An aspartate at the end of a helix, its negative charge ringed by antibody side chains, is the most distinctive residue of this site on a Clr5 domain-containing protein from Dactylonectria estremocensis. Around it lies a largely helical surface of glutamates, serines and a few hydrophobic residues. The binder is an antibody Fv. All structures and outcomes here come from computed predictions of the interface, not from measurements of affinity.

Target: MPRPVINISHLRQEITILYEDELTIQSIIESLSSDYGIGIGRSTLYRNLKEWGLSRQVKTTTSPALRDRIKQMFFQDCLKDKLILRRLQDEGYTISIAGLRKIRKEHGMFRR

Starting Fv: VH: EVQLQQSGPELVKPGASVKVSCKASGYTFKYGRLYWVKQNHGESLEWIAYINLLPGKAFYNQKFQGKATVTLDKSSSTAFMHLNSLTSEDSAVYYCARLTMLGSFWGQGTLVTVSA VL: QAVVTQESALTTSPGETVTLTCRSSTGAAMTVFLVNWVQEKPDHLFSGLIGVMNNRAPGVPARFSGSLTGDKAVLTITGAQTEDEAIYFCALQYGRNLVFGGGTKLTVL

Predicted starting complex, target first:
Amino acid sequence: MPRPVINISHLRQEITILYEDELTIQSIIESLSSDYGIGIGRSTLYRNLKEWGLSRQVKTTTSPALRDRIKQMFFQDCLKDKLILRRLQDEGYTISIAGLRKIRKEHGMFRR
Amino acid sequence: EVQLQQSGPELVKPGASVKVSCKASGYTFKYGRLYWVKQNHGESLEWIAYINLLPGKAFYNQKFQGKATVTLDKSSSTAFMHLNSLTSEDSAVYYCARLTMLGSFWGQGTLVTVSA
Amino acid sequence: QAVVTQESALTTSPGETVTLTCRSSTGAAMTVFLVNWVQEKPDHLFSGLIGVMNNRAPGVPARFSGSLTGDKAVLTITGAQTEDEAIYFCALQYGRNLVFGGGTKLTVL
């Protein structure tokens, strides 16, 4: 069952400031829960950030720095895609699991 | 129950510095915003700064830029505010506070007296 | 810089309903702010009354309520009691700023 849609537009200014203060996505979610009692998922927050023009999704998917960060997490830290995705999102990248897998495939990142 | 316990009063001379501490208990000291507030003579209140507990970065009221520095020690669940180059105008009660949907939680205040 | 204005003093009697108001000098609608109400009792004892989402803090008597009307935030005490004698501050959060009103001294005779 999909989660009910939660209207957070009244907190747009607060969420914008938290994003501009460079909190990770996880820290924003936890701060909304802790300070405002608002439980939202990452997809809901990403959707609102995109709607407000704060998402960097398009710009970051082509970056050599993003590719190298993924390589480090995949080969050196031996993280599974789920954890790689979470860490990238916490670092401010807007990327889907499909986007992550596409980058890995395009750059030959696979395990034996 | 959320509690913020501040360090005791300070009596210092002009030009000196002080460091006020604010120890949190009764909640996880990991997320959210902590404010520092000055209560002037005559009861007025001014925000000085806030710090987002994660990543631990502080943001300042322009009036206090260069005067105050806010830091964290996460291992002790304690925030600090350092005030430099003190003058008599810095004599005040200083509070740490956390504002939430459940109201605000305030430290007991730290009296700083700057006297020649 | 926005100034937040409150009544400097109000006098009421036990059992009466009293309203305290808070507004921004810019005339902005109060809905653009996150509003908090705080009570200061003697010896600099601050207690949060109404949180940033207009919620009453735990343990605060039901006679305290907050509301927003146009350019004003309103704290209402329905059936004031002698222990409600205090100074009441509103705090308006906008962006990174937190601006306090000058406080209202409430006397309950």
């Amino acid at each position: 069952m999909p989660r009910p849609v939660i209207n957070i537009s009244h907190l747009r200014q607060e969420i914008t400031i938290l994003y501009e203060d460079e909190l990770t996505i996880q820290s924003i979610i936890e701060s909304l829960s802790s300070d405002y009692g608002i439980g939202i998922g990452r997809s809901t927050l990403y959707r609102n950030l995109k709607e407000w023009g704060l998402s960097r999704q398009v710009k970051t998917t082509t970056s050599p720095a993003l590719r190298d960060r993924i390589k480090q997490m995949f080969f050196q830290d031996c993280l599974k895609d789920k954890l790689i995705l979470r860490r990238l999102q916490d670092e401010g990248y807007t990327i889907s699991i499909a986007g992550l897998r596409k980058i890995r495939k395009e750059h030959g990142m696979f395990r034996r | 129950e959320v509690q913020l316990q501040q360090s005791g009063p300070e009596l210092v001379k002009p030009g000196a510095s002080v460091k006020v501490s604010c120890k949190a208990s009764g909640y996880t000291f990991k997320y959210g915003r902590l404010y520092w507030v000055k209560q002037n003579h005559g009861e007025s209140l001014e925000w000085i700064a806030y710090i987002n507990l994660l990543p631990g970065k502080a943001f300042y009221n322009q009036k206090f830029q260069g005067k105050a520095t806010v830091t964290l020690d996460k291992s002790s669940s304690t925030a600090f505010m350092h005030l430099n180059s003190l003058t008599s105008e810095d004599s005040a009660v200083y509070y740490c506070a956390r504002l939430t949907m459940l109201g605000s939680f305030w430290g007991q205040g730290t009296l700083v007296t700057v006297s020649a | 810089q926005a100034v937040v204005t409150q009544e400097s003093a109000l006098t009421t009697s036990p059992g009466e309903t009293v309203t305290l108001t808070c507004r921004s000098s810019t005339g902005a609608a109060m809905t653009v702010f996150l509003v908090n109400w705080v009570q200061e009792k003697p010896d600099h004892l601050f207690s949060g009354l109404i949180g940033v989402m207009n919620n009453r803090a735990p343990g605060v008597p039901a006679r305290f309520s907050g509301s927003l009307t146009g350019d004003k935030a309103v704290l209402t005490i329905t059936g004031a009691q002698t222990e409600d004698e205090a100074i009441y501050f509103c705090a308006l959060q906008y962006g990174r700023n937190l601006v306090f009103g000058g406080g209202t001294k409430l006397t309950v005779l």

Numbering runs sequentially along each chain. Antibody residues are labelled VH or VL, and unlabelled ones, such as that aspartate, D21, belong to the target.

Round 1 tests VH Y31K+Y50R. VH Y31, in CDR-H1, rests against S27 and E30, while VH Y50, in CDR-H2, hydrogen bonds to D21. The pair scores below the starting design and is dropped. No reliable pose emerges, so it is unclear why adding positive charges beside an acidic surface fails to help.

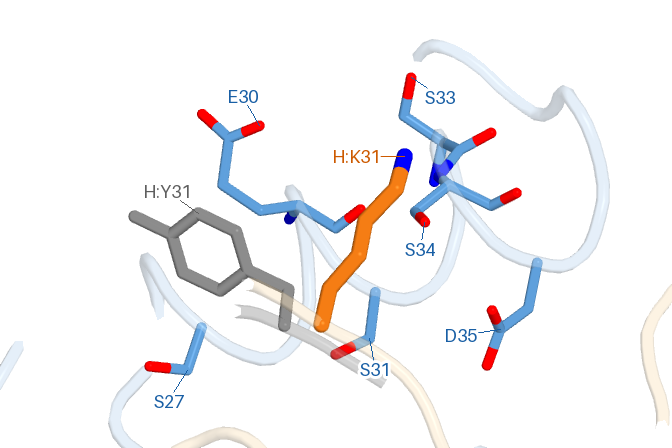
VH Y31K near S27 and E30, overlaid on the earlier pose, with the old side chain gray, the new one orange and target residues blue. Each close-up shows one of several predicted models, with close polar atoms joined by dashes; only those that persist from model to model count as bonds in the text.

In round 2, VL R96N replaces a CDR-L3 arginine that lies against I17 and forms a salt bridge with D21. The mutation is predicted to weaken binding and is discarded. Its placement is uncertain, but a short, neutral asparagine would be unable to replace the salt bridge.

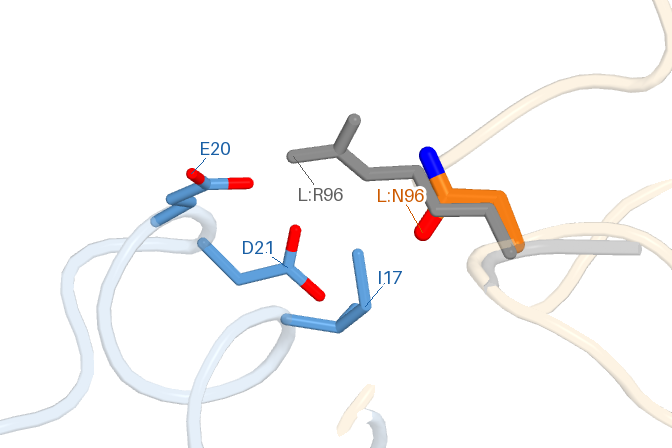
VL R96N near I17 and D21, overlaid on the earlier pose.

Round 3 brings VH R33S+L99F. VH R33, in CDR-H1, forms salt bridges with E14 and D21; VH L99, in CDR-H3, only grazes D35. This variant scores below the start and is set aside. Losing the positive charge is a plausible cause, though there is no trustworthy pose and the mutations cannot be separated.

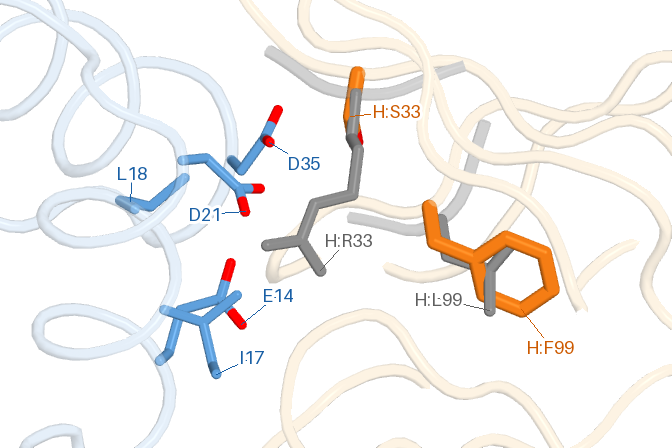
VH R33S+L99F with E14, D21 and D35, overlaid on the earlier pose.

Round 4 combines VH G32T+F59E. The CDR-H1 glycine hydrogen bonds to S31 through its backbone, and the CDR-H2 phenylalanine leans on D21. Predicted binding weakens, so neither is kept. The model cannot place this variant with confidence; threonine may crowd the helix, or glutamate may repel D21.

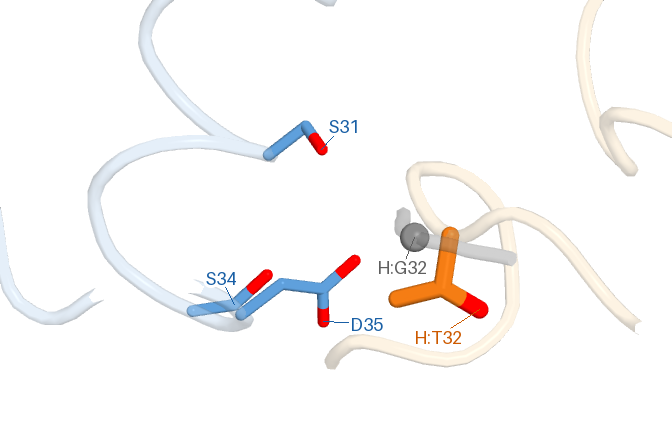
VH G32T beside S31, S34 and D35.

VH L54F, in round 5, enlarges a CDR-H2 residue that brushes L23 and S27. The score is essentially unchanged, and the leucine stays. The ring settles against S27, and the VH Y31 backbone gains a hydrogen bond to S34, but extra hydrophobic bulk seems to offer little beside a serine.

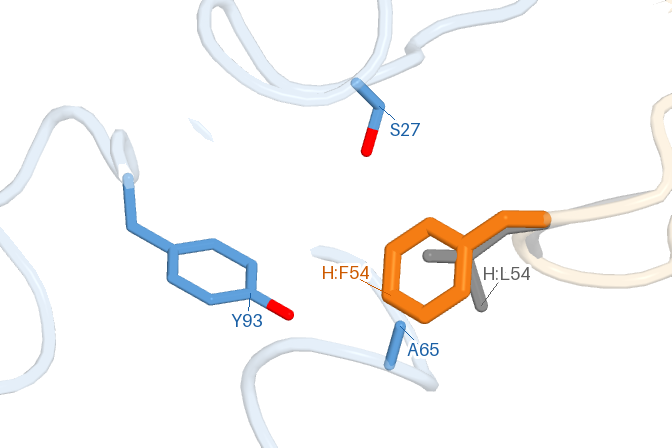
VH L54F near S27, with the old binder overlaid on the new pose.

Round 6 tries VH R33K, at the arginine that bridges E14 and D21. It is predicted to strengthen binding greatly and becomes the best design so far. Lysine keeps the E14 salt bridge, gives up D21 and makes a backbone hydrogen bond to D35, while VH R98 gains one to the S34 backbone. The slimmer cation probably lets the loops sit better against the helix.

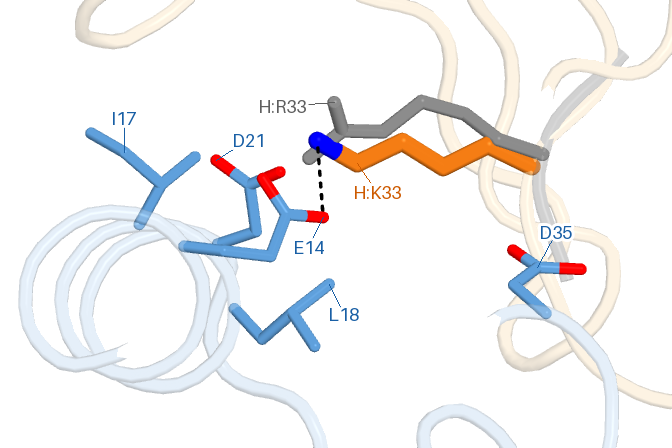
VH R33K among E14, D21 and D35.

In round 7, VL R96D reverses the charge of the residue touching I17 and D21. It scores far below the best design so far and is rejected. No dependable pose is found, but a carboxylate here would be expected to repel D21.

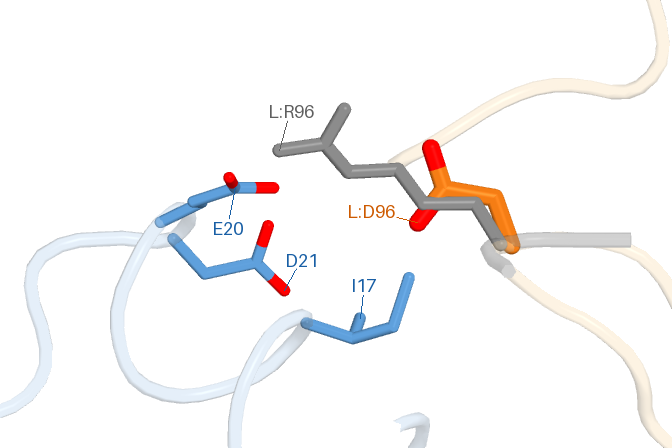
VL R96D near I17, E20 and D21.

Round 8 adds a methyl group with VH G32A, where the backbone bonds to S31. Binding is predicted to weaken, and glycine is retained. Alanine loses that hydrogen bond and makes only glancing contact with D35, suggesting that even a small side chain disturbs the loop's close approach.

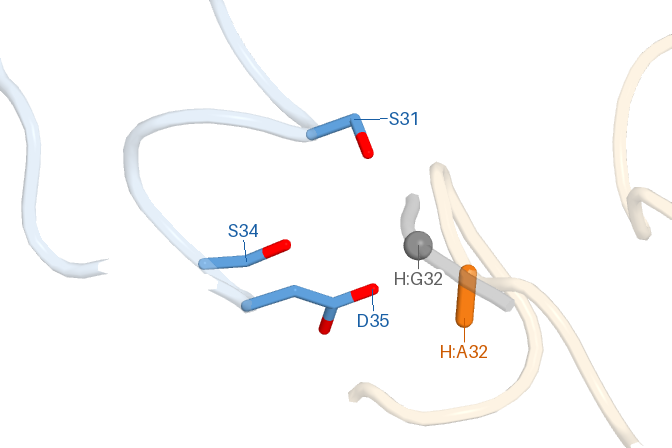
VH G32A facing S31, S34 and D35.

Round 9 makes VH L54D, at the leucine loosely touching L23 and S27. It scores above the best design so far and is carried forward with VH R33K. Both the side chain and backbone now hydrogen bond to S27. A short polar group apparently suits the serine hydroxyl better than leucine or phenylalanine does, even on an acidic target.

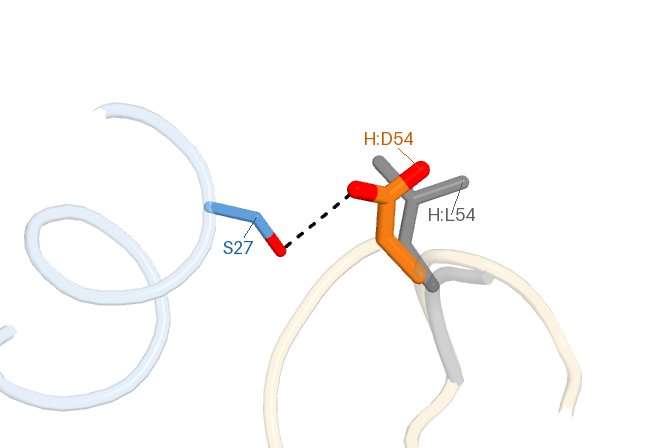
VH L54D next to S27.

Round 10 pairs VH F59V + VL Y94H. The phenylalanine contacts D21, and the CDR-L3 tyrosine lies against Q13. Predicted binding is about the same, and the pair is not adopted. Histidine adds a hydrogen bond to Q13, whereas valine scarcely reaches D21 and VL Q93 loses a bond to Y36. Gains and losses may cancel.

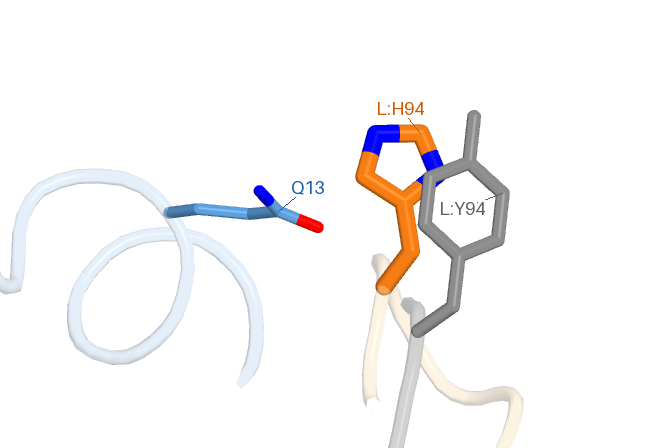
VL Y94H beside Q13.

VH G32R+Y50F, in round 11, changes the glycine bonded to S31 and the tyrosine bonded to D21. The variant scores far below the best design so far and is dropped. Arginine hydrogen bonds to S31 and S34 and pairs with D35, but the pose shifts, and VH K33 abandons E14 and D35 for D21. Phenylalanine still touches D21 but cannot hydrogen bond to it. Either mutation could be responsible; attractive new contacts need not repay a disrupted network.

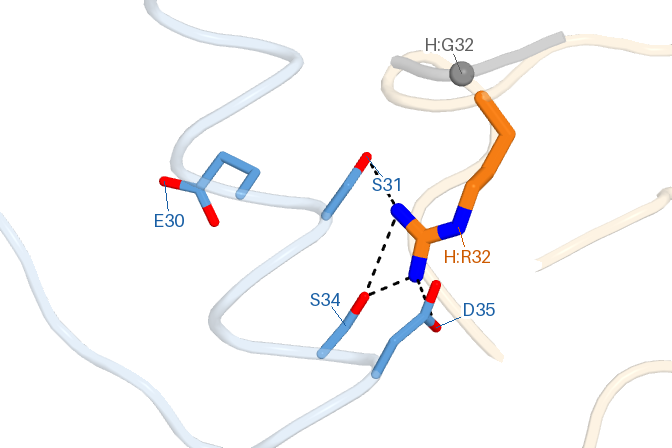
VH G32R near S31, S34 and D35, with the old binder overlaid on the new pose.

Round 12 puts a hydrophobic side chain, VL R96I, in place of the arginine on I17 and D21. Predicted binding falls sharply, so arginine remains. Isoleucine preserves the I17 contact but not the salt bridge. Together with the asparagine and aspartate variants, this points to the positive charge as the key contribution.

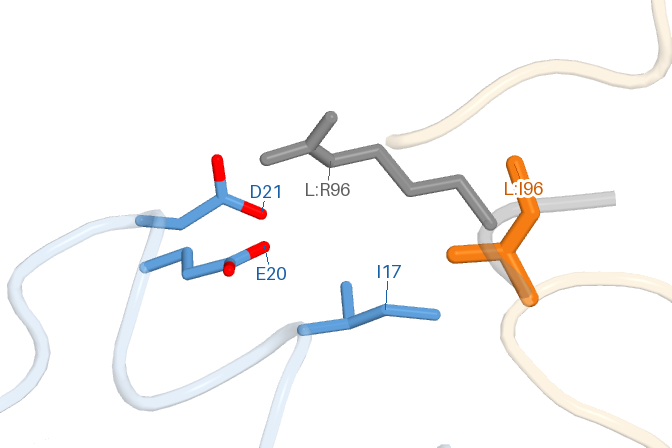
VL R96I with I17 and D21.

Round 13 tests VH Y31M+L99Y. The tyrosine lies on S27 and E30, with its backbone bonded to S34, and the leucine skims D35. The pair is predicted to weaken binding greatly and is discarded. Methionine keeps the packing and VH Y99 remains peripheral, yet VH positions 31, 32, 33 and 54 all lose backbone hydrogen bonds. The aromatic ring at VH 31 may help position these loops, although its effect is not isolated.

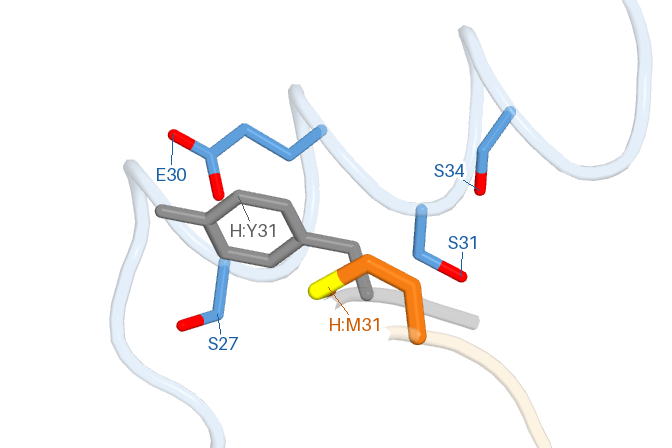
VH Y31M beside S27, E30 and S34.

Round 14 introduces VH N52H+L99F. The CDR-H2 asparagine hydrogen bonds to D21 and touches L23, while the leucine sits at the edge of D35. This scores above the best design so far, and both mutations are kept. Histidine preserves the asparagine's contacts and also lays its ring against D21; phenylalanine still hardly meets D35. The contacts suggest histidine as the source, but neither mutation is tested alone.

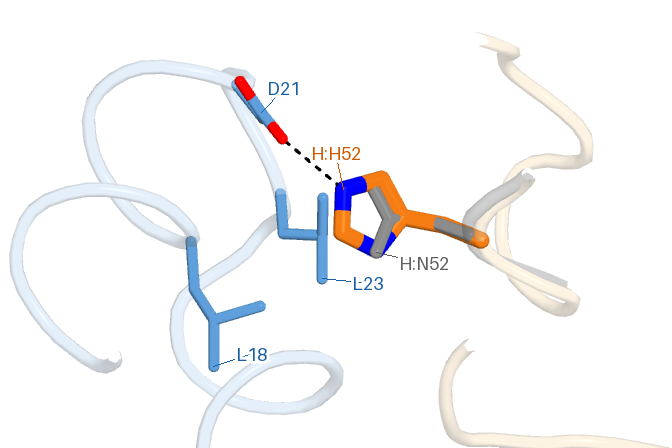
VH N52H near D21 and L23.

In round 15, VH Y31W+D54P alters the tyrosine contacting E30 and S34 and the aspartate bonded to S27. Predicted binding weakens, and both are left behind. Tryptophan keeps the tyrosine's contacts and also reaches S27. Proline, lacking both a backbone NH and a polar side chain, loses the S27 hydrogen bonds, and neighbouring VH P55 leaves L23, making proline the likelier cause.

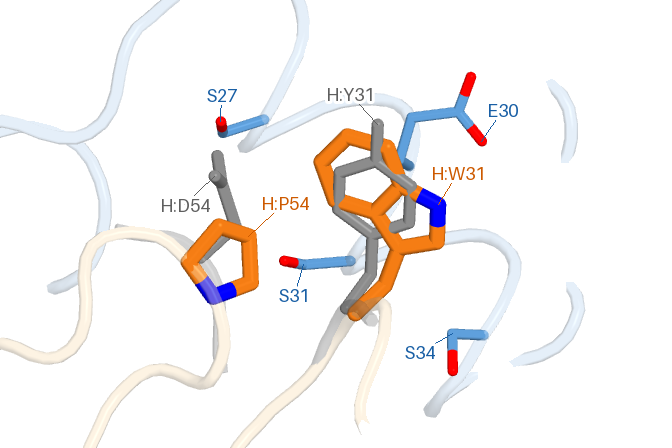
VH Y31W+D54P with S27, E30 and S34.

Round 16 makes VH H52L, at the histidine touching D21 and L23. It scores far below the best design so far and is rejected. Leucine nestles against L18 and L23 but offers D21 no hydrogen bond, and the VH G32 bond to S31 also disappears. Hydrophobic contact apparently cannot replace a polar partner for this carboxylate.

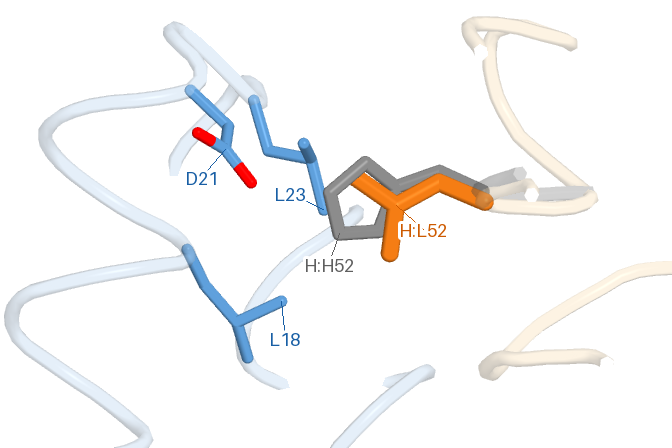
VH H52L among L18, D21 and L23.

The best design overall is that of round 14, carrying VH R33K+N52H+L54D+L99F. It scores far above the start, with a confidently predicted interface.

Final Fv: VH: EVQLQQSGPELVKPGASVKVSCKASGYTFKYGKLYWVKQNHGESLEWIAYIHLDPGKAFYNQKFQGKATVTLDKSSSTAFMHLNSLTSEDSAVYYCARFTMLGSFWGQGTLVTVSA VL: QAVVTQESALTTSPGETVTLTCRSSTGAAMTVFLVNWVQEKPDHLFSGLIGVMNNRAPGVPARFSGSLTGDKAVLTITGAQTEDEAIYFCALQYGRNLVFGGGTKLTVL

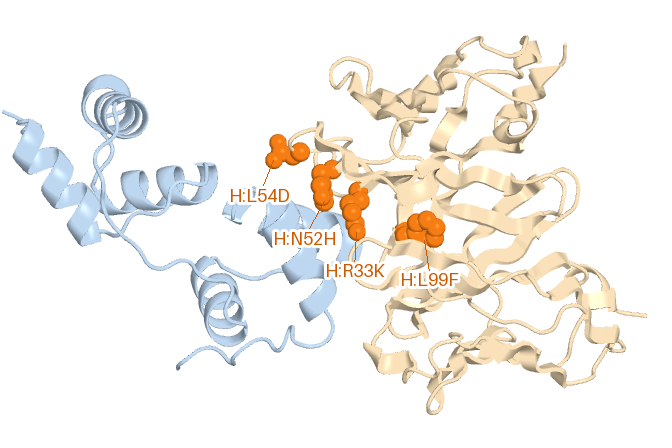
The final complex, with the target pale blue, the binder pale orange and side chains that differ from the start shown as orange spheres.

The predictions favor a binder that surrounds D21 with a positive charge, arginine at VL 96, and hydrogen bond donors, histidine at VH 52 and tyrosine at VH 50. They prefer lysine at VH 33 to pair with E14, and a short polar residue, aspartate, at VH 54 to meet S27. Glycine at VH 32, beside an aromatic residue at VH 31, appears to let the backbone bond to S31 and S34. VH R98 and VH M101 engage D35, and VL L34 and VL V52 cover Y36, though these positions remain untested.

The changes to avoid, by these predictions, are removing or reversing the charge at VL 96, trading the polar partners of D21 for hydrophobic ones, and adding a side chain at VH 32.